Minibinder variants against a Streptomyces ricin B lectin domain-containing protein

Target, ricin B lectin domain-containing protein (possibly one domain of it): MSDLQLASGIYIIGAHIGFRTVLTATPHAVQHGRPVIAAPELIPPITQEWLIERATEDLPGQYHLRPAYGPANQYLNYTDENAYVREGNQVAWRIQPTPFGIQIVSDKDLVLRAEHVGGHILLAPEDDTPNEAWTLHRIR

Starting binder: GRLRFDDFDEAIEEQAEEVEEDGPPEEWREFIRAFLRALAAFARRARRAVRRESGDPNARLTPEQFRAYADRHPDEFARAYRRELGPFFQ

The predicted pose of the binder on its target:
């Protein structure tokens, strides 16, 4: 099993459902922060660019994900089983390979799941479906 | 790959047509329509600004101009989304 190592950079994070569907940090905030959704890729993908950087130097495979648009102190997080972008404590996400791409795993061992196009991204137990697999495309 | 557009308005219209055709189930369509309405409303503002600044009433909105406008008007961008998408996340 090979270790996954990502270069720090700006990424488009693609879903395996729908057509050209990507991880999207909405620009508006609600009670728990900016909802993270599965939405059609835009040009420019202003709400769909993610800075991925290592959470620590000493632990490979763990990252912080920050939307490139908006305040620089906002990071991918969650409340209950829904994904949000907000200020505060930074979650270290594990990014690991699967046959369909990669999985993005929280500190509670739940993975990001796109149930349907246009839906709020969920945190769910790992399964073998494409809904829990993502692709990474570095653009900068 | 990423979507390619000659101008931003064509991309929004194409996505709206896909939603009305053989698209996702009904419950997902309402969300996608709201998403596209928010983008269309904001894009309309960006396009008006580009036309005023250039003096060309037929100027198209390029992807770079859309990004620049959104960077300069983050509250306006957020309000467009909140108006259309806020009810889905209450």

All structures and effects on binding were computed predictions, and none was measured.

1. The paired swaps D22A and W28E were expected to improve binding. On binder helix 2, W28 had rested against target H116 and hydrogen-bonded to it. The smaller E28 lay against target V117 instead, and binder F31 also reached V117. Position 22, on helix 1, had no steady contact as either aspartate or alanine. Removing the bulky indole may have let helix 2 settle against this target loop, although neither swap was tested alone. The mutant became the incumbent, the design on which the next swap was made.

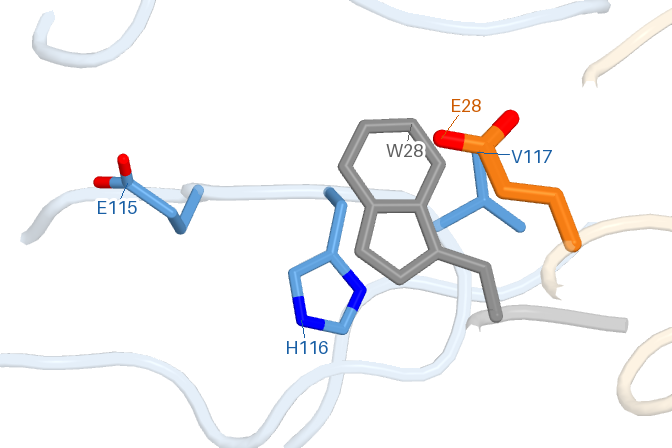
W28E near target E115, H116 and V117, with the old side chain in gray, the new one in orange and target residues in blue. Only one of the repeated predictions is pictured each time, with dashes for its possible hydrogen bonds; only those that persist from model to model count as bonds in the text.

2. What L39R did, basically, was boost predicted binding. The helix 2 leucine had touched only target L42. Arginine kept that contact and added a hydrogen bond to the backbone of target I43, while binder F35 picked up target T24 and binder F66 picked up target I46. Arginine probably suited the site because its hydrocarbon stem could stand in for leucine while its polar tip reached the loop backbone. The swap was carried forward.

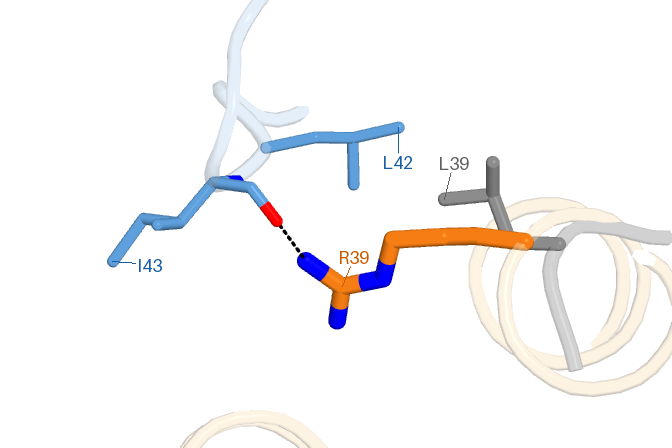
L39R beside target L42 and I43.

3. The call for A70Q with F77R: predicted binding was sharply down. F77, on binder helix 4, had nestled among target P27, I46, T47 and Y69, and the backbone of A70, on helix 3, had hydrogen-bonded to the same Y69. The mutant could not be placed reliably on the target, so its contacts were unknown. A charge in that largely nonpolar patch was a plausible cause, but crowding by the glutamine could also have contributed. The incumbent stayed.

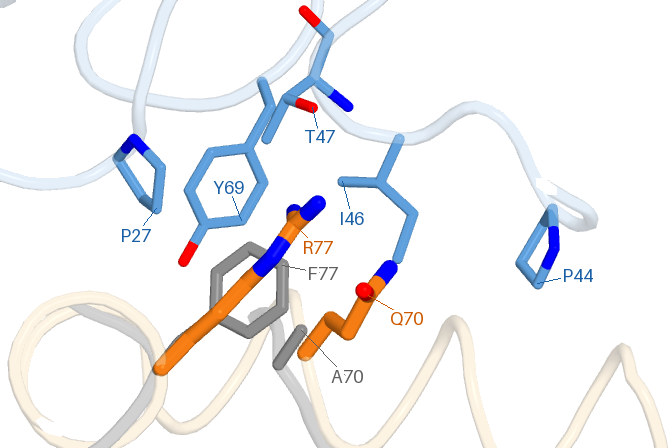
F77R and A70Q laid onto the earlier design's pose, with target P27, P44, I46, T47 and Y69.

4. The change was R82N, and the computed verdict was stabilizing for binding. On binder helix 4, R82 had leaned on target H28 and hydrogen-bonded to the backbone of target A29. Asparagine kept only the H28 contact. A short, neutral side chain appeared sufficient here, but the contacts did not explain the gain. This mutant became the incumbent.

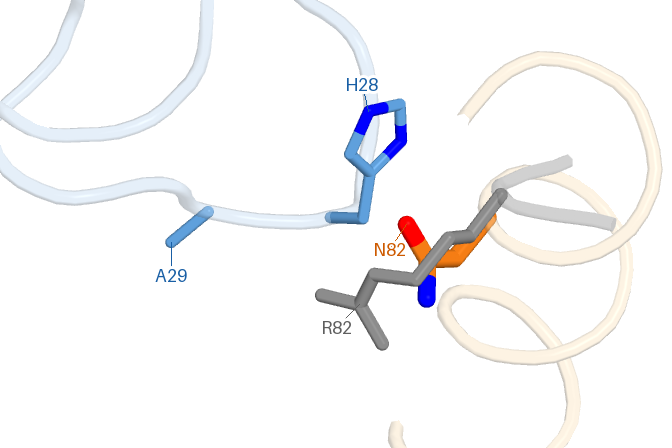
R82N next to target H28 and A29.

5. For the Q15M mutant, binding to the target was predicted to deteriorate. Q15, on binder helix 1, had hydrogen-bonded to the backbone of target E41, whereas methionine lay against target L42. Binder R39 gained a hydrogen bond to the target P44 backbone, but binder F31 lost target A39 and V117, and binder F89 lost target H120. The glutamine amide may have fixed the binder's alignment in a way that nonpolar contact could not. Q15 was retained.

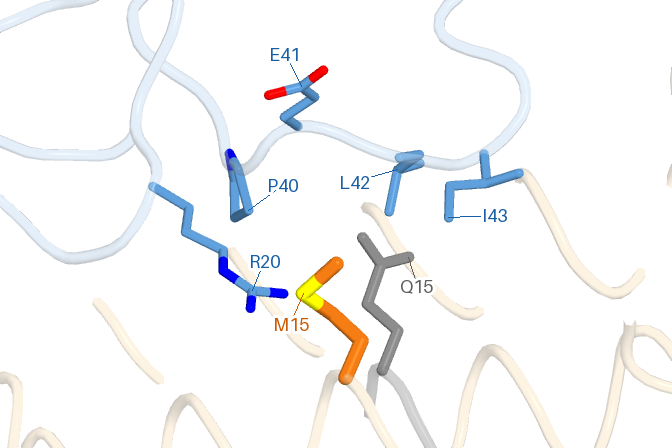
Q15M with target R20, P40, E41, L42 and I43.

6. A22L was expected to weaken binding greatly. In the incumbent, binder A22 had by now come to rest on target F19. Leucine also touched that ring, but binder V19 no longer did, and binder A78 and F89 lost target P27 and H120, respectively. The larger side chain probably acted as a wedge where there was room for little more than a methyl group. The swap was dropped.

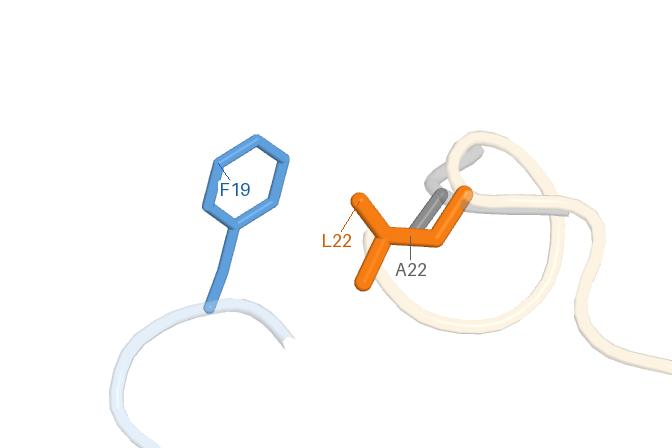
A22L at target F19, with the old binder laid onto the new pose.

7. In essence, E18D left modelled binding about as it was. E18, on binder helix 1, had lain against target F19 and formed a salt bridge with target R20. Aspartate, one methylene shorter, kept the F19 contact without the bridge. Elsewhere, binder R67 gained target P44 and binder A78 lost target P27. The salt bridge therefore seemed to contribute little on balance. The incumbent kept E18.

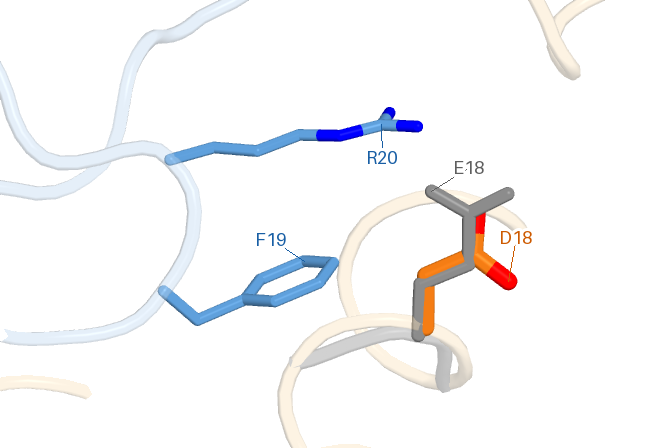
E18D beside target F19 and R20.

8. For E18I with V19W, the call was that computed binding fell steeply. Binder I18 still touched target F19 but could not pair with target R20. Binder V19 had sat against F19, whereas tryptophan only grazed it, and binder F31 and L85 lost target V117 and H28, respectively. Since E18D had shed the salt bridge at little cost, a poorly fitting tryptophan was a reasonable suspicion, though the pair was never separated. Neither swap was kept.

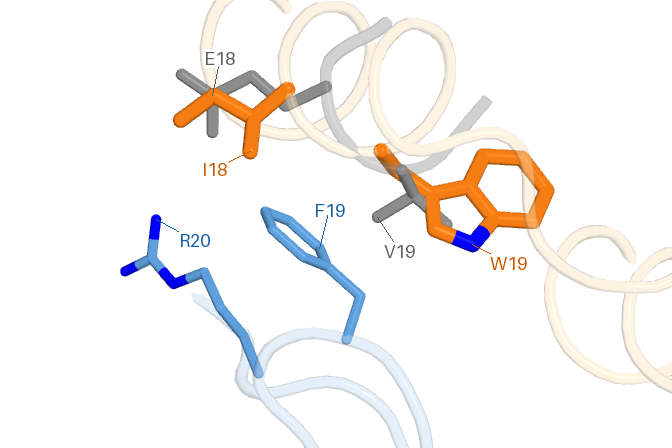
E18I and V19W with target F19 and R20.

9. The entry for I32W carried a predicted verdict of strongly destabilizing for binding. I32, on binder helix 2, had spanned target P40 and V117, while tryptophan touched only P40. Binder V19 and A22 both came away from target F19, and binder E28 lost a hydrogen bond to the V117 backbone. The indole was probably too large for this spot and pushed its neighbors off the target. The incumbent stood.

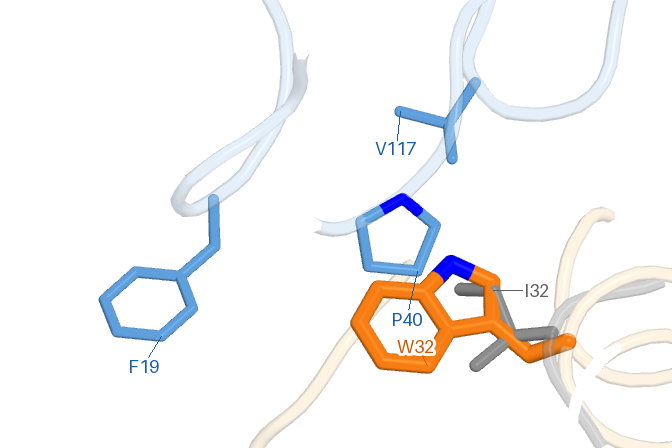
I32W among target F19, P40 and V117.

10. For the L85Y mutant, modelled binding deteriorated badly. On binder helix 4, L85 had rested on target H28, and tyrosine met target T26 instead. Binder F31, F77 and F89 lost their respective contacts with target V117, I46 and H120. Such scattered losses suggested that accommodating the longer, rigid side chain shifted the binder as a whole. L85 was retained.

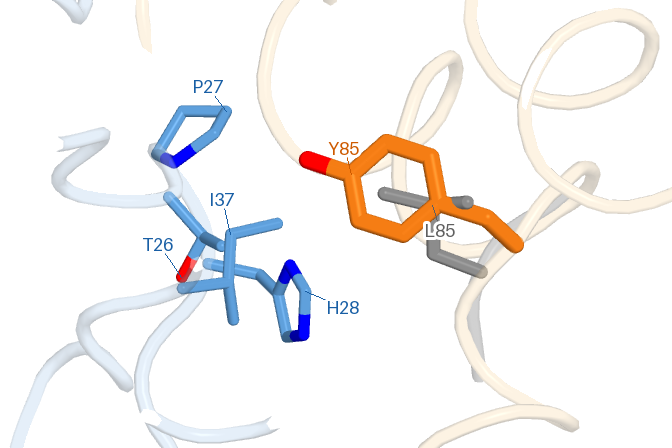
L85Y near target T26, P27, H28 and I37.

11. A78Q was expected to weaken binding substantially. Alanine and glutamine at this helix 4 position both contacted target P27 and H28. Farther away, binder R2 gained target E41 and binder F66 lost target I46. These modest changes did not account for so large a drop, although a long polar side chain may have been costly in a close approach that suited alanine. The swap was set aside.

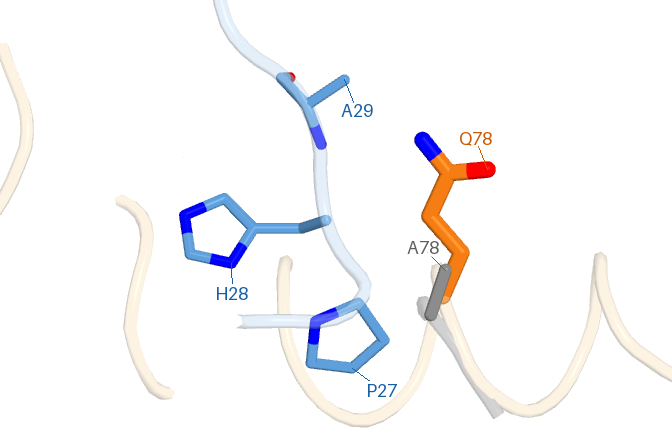
A78Q against target P27, H28 and A29.

12. What E28F and A78Q did together was reduce predicted binding severely. Binder E28 had touched target V117 and hydrogen-bonded to its backbone, and binder A78 had sat against target P27 and H28. No dependable arrangement emerged for the mutant complex. Because A78Q alone had already been very damaging, the effect of the phenylalanine could not be read from this pair. The incumbent was unchanged.

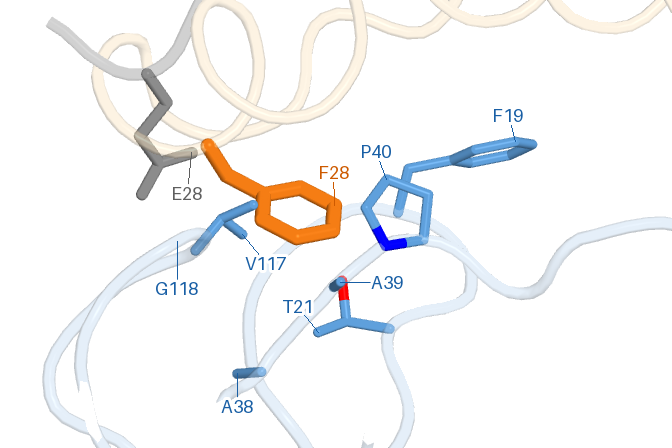
E28F laid onto the earlier design's pose, with target residues including F19, P40, V117 and G118.

13. The call on R67V was that computed binding was far down. R67, on binder helix 3, had lain along target I46 and formed a salt bridge with target E49, despite the like charge of target R140 nearby. Valine touched target P44 and I46 but gave up the bridge. Binder E28 also lost its hydrogen bond to target V117, and binder F66 and A78 lost target I46 and P27, respectively. Arginine's reach and pairing with E49 apparently outweighed any repulsion, and R67 stayed.

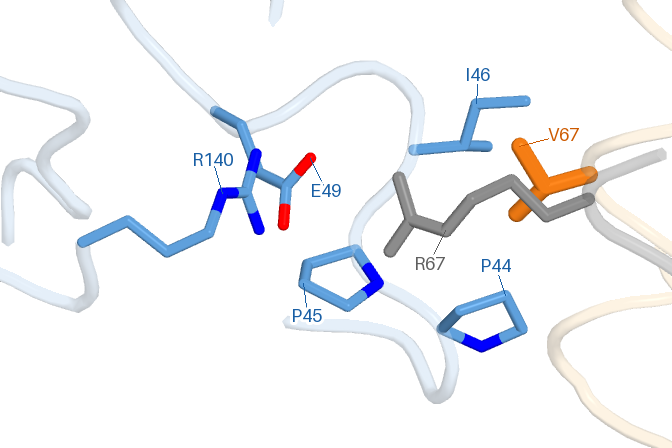
R67V with target P44, P45, I46, E49 and R140.

14. The swaps were F8V and F35A, and the modelled verdict was stabilizing for binding. F8, on binder helix 1, had covered target I43 and P44, which valine only brushed. F35, on helix 2, had contacted target T24, A39, P40 and L42, whereas alanine scarcely reached P40 and L42. Binder A11, P24 and E28 gained target I43, F19 and G18, respectively. In exchange, E28 lost its hydrogen bond to target V117, and binder F31 and I32 lost target I37 and V117. Removing two large rings may have let the helices reseat more favorably, but neither swap could be credited alone. Both entered the incumbent.

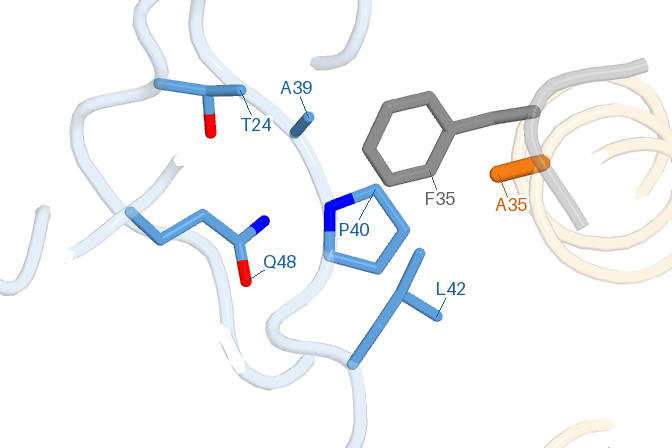
F35A among target T24, A39, P40, L42 and Q48.

15. For the mutant carrying A11M and F77N, binding was predicted to deteriorate drastically. A11, on binder helix 1, had touched target I43, and binder F77 had filled the patch formed by target P27, I46, T47 and Y69. The mutant had no trustworthy placement. A small polar asparagine was probably a poor substitute for the ring, although methionine might also have crowded I43. Both swaps were discarded.

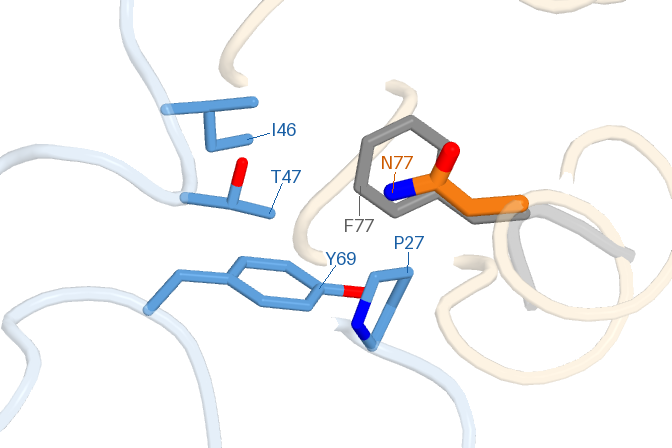
F77N laid onto the earlier design's pose, with target P27, I46, T47 and Y69.

16. E18R with F77Q was expected to weaken binding by a wide margin. Again the bound position was too uncertain to give contacts. The first swap put a positive charge where binder E18 had paired with target R20, and the second took away the ring that met target P27, I46, T47 and Y69. All three mutants with a polar residue at binder position 77 fared alike, which pointed to a need for nonpolar bulk there, though each carried a second swap. The incumbent held.

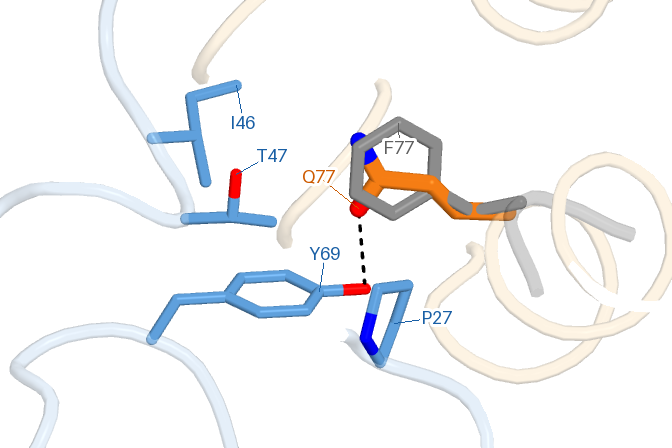
F77Q with target P27, I46, T47 and Y69.

17. Basically, F66L left predicted binding where it was. F66, on binder helix 3, had rested on target P44, and leucine touched both P44 and I46. Binder Q15 gained contact with target I43, including a hydrogen bond to its backbone, and binder A70 reached target I46. The extra contacts brought no clear benefit, and the site seemed to accept either an aromatic or an aliphatic side chain. F66 was kept.

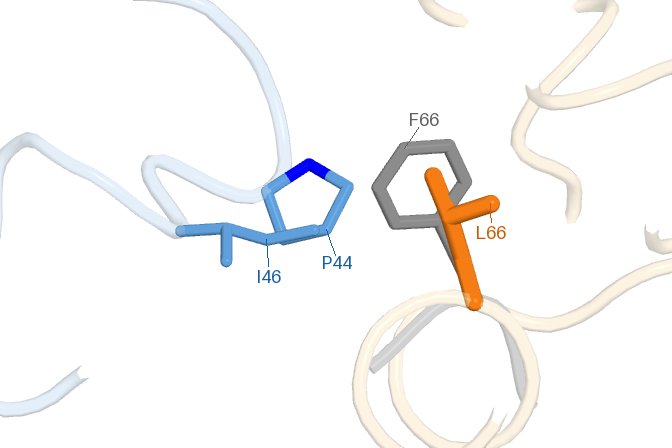
F66L beside target P44 and I46.

18. The call for L3E with F89L: computed binding was roughly flat. L3, in the binder's N-terminal loop, had lain against target I43, which glutamate hardly reached. On helix 4, F89 had contacted target I37 and G118, and leucine kept only I37. Both positions, near the ends of the binder chain, appeared tolerant, at least in this combination. The incumbent was not replaced.

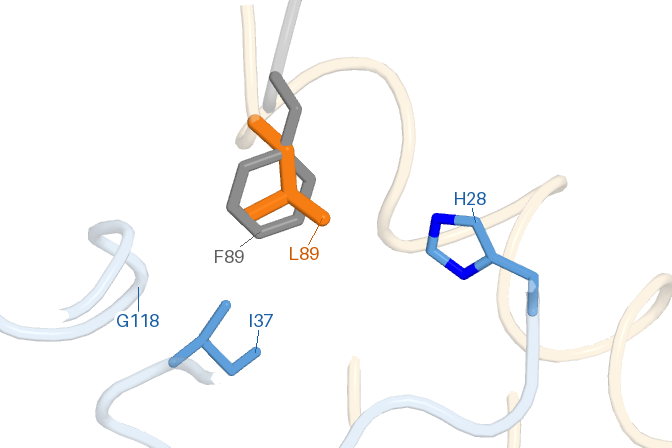
F89L near target H28, I37 and G118.

The best design overall was mutant 14, which carried F8V, D22A, W28E, F35A, L39R and R82N. Its predicted binding was far better than that of the start, and its interface was modelled with confidence.

Final binder: GRLRFDDVDEAIEEQAEEVEEAGPPEEEREFIRAALRARAAFARRARRAVRRESGDPNARLTPEQFRAYADRHPDEFARAYNRELGPFFQ

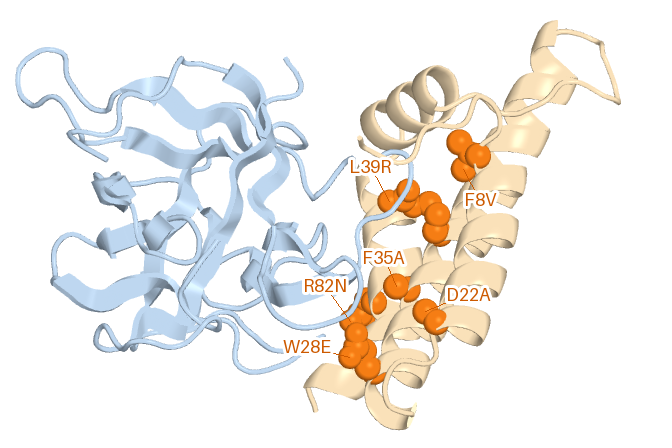
The whole final complex, with the target in pale blue, the binder in pale orange and side chains that differ from the start as orange spheres.

Taken together, the predictions favored a binder that laid closely fitting nonpolar side chains against the target's loops. Binder F77 appeared central, meeting target P27, I46, T47 and Y69. Small or medium side chains suited the close approaches: binder V19 and A22 at target F19, binder I32 at target F19 and P40, and binder A78 at target P27 and H28. Binder V8 and A35 were preferred as a pair over two phenylalanines, and A22 with E28 over aspartate with tryptophan.

The favored polar contacts were binder Q15 to the target E41 backbone, binder R39 to the target I43 and P44 backbone, and binder R67 to target E49. Asparagine was preferred to arginine at binder position 82, beside target H28. There was latitude for aspartate at binder position 18, leucine at 66, and glutamate at 3 together with leucine at 89. The predictions argued against added bulk, as in A22L, I32W, A78Q and L85Y, against trading Q15 or R67 for nonpolar residues, and, on the evidence of paired swaps only, against tryptophan at 19 or a polar residue at 77.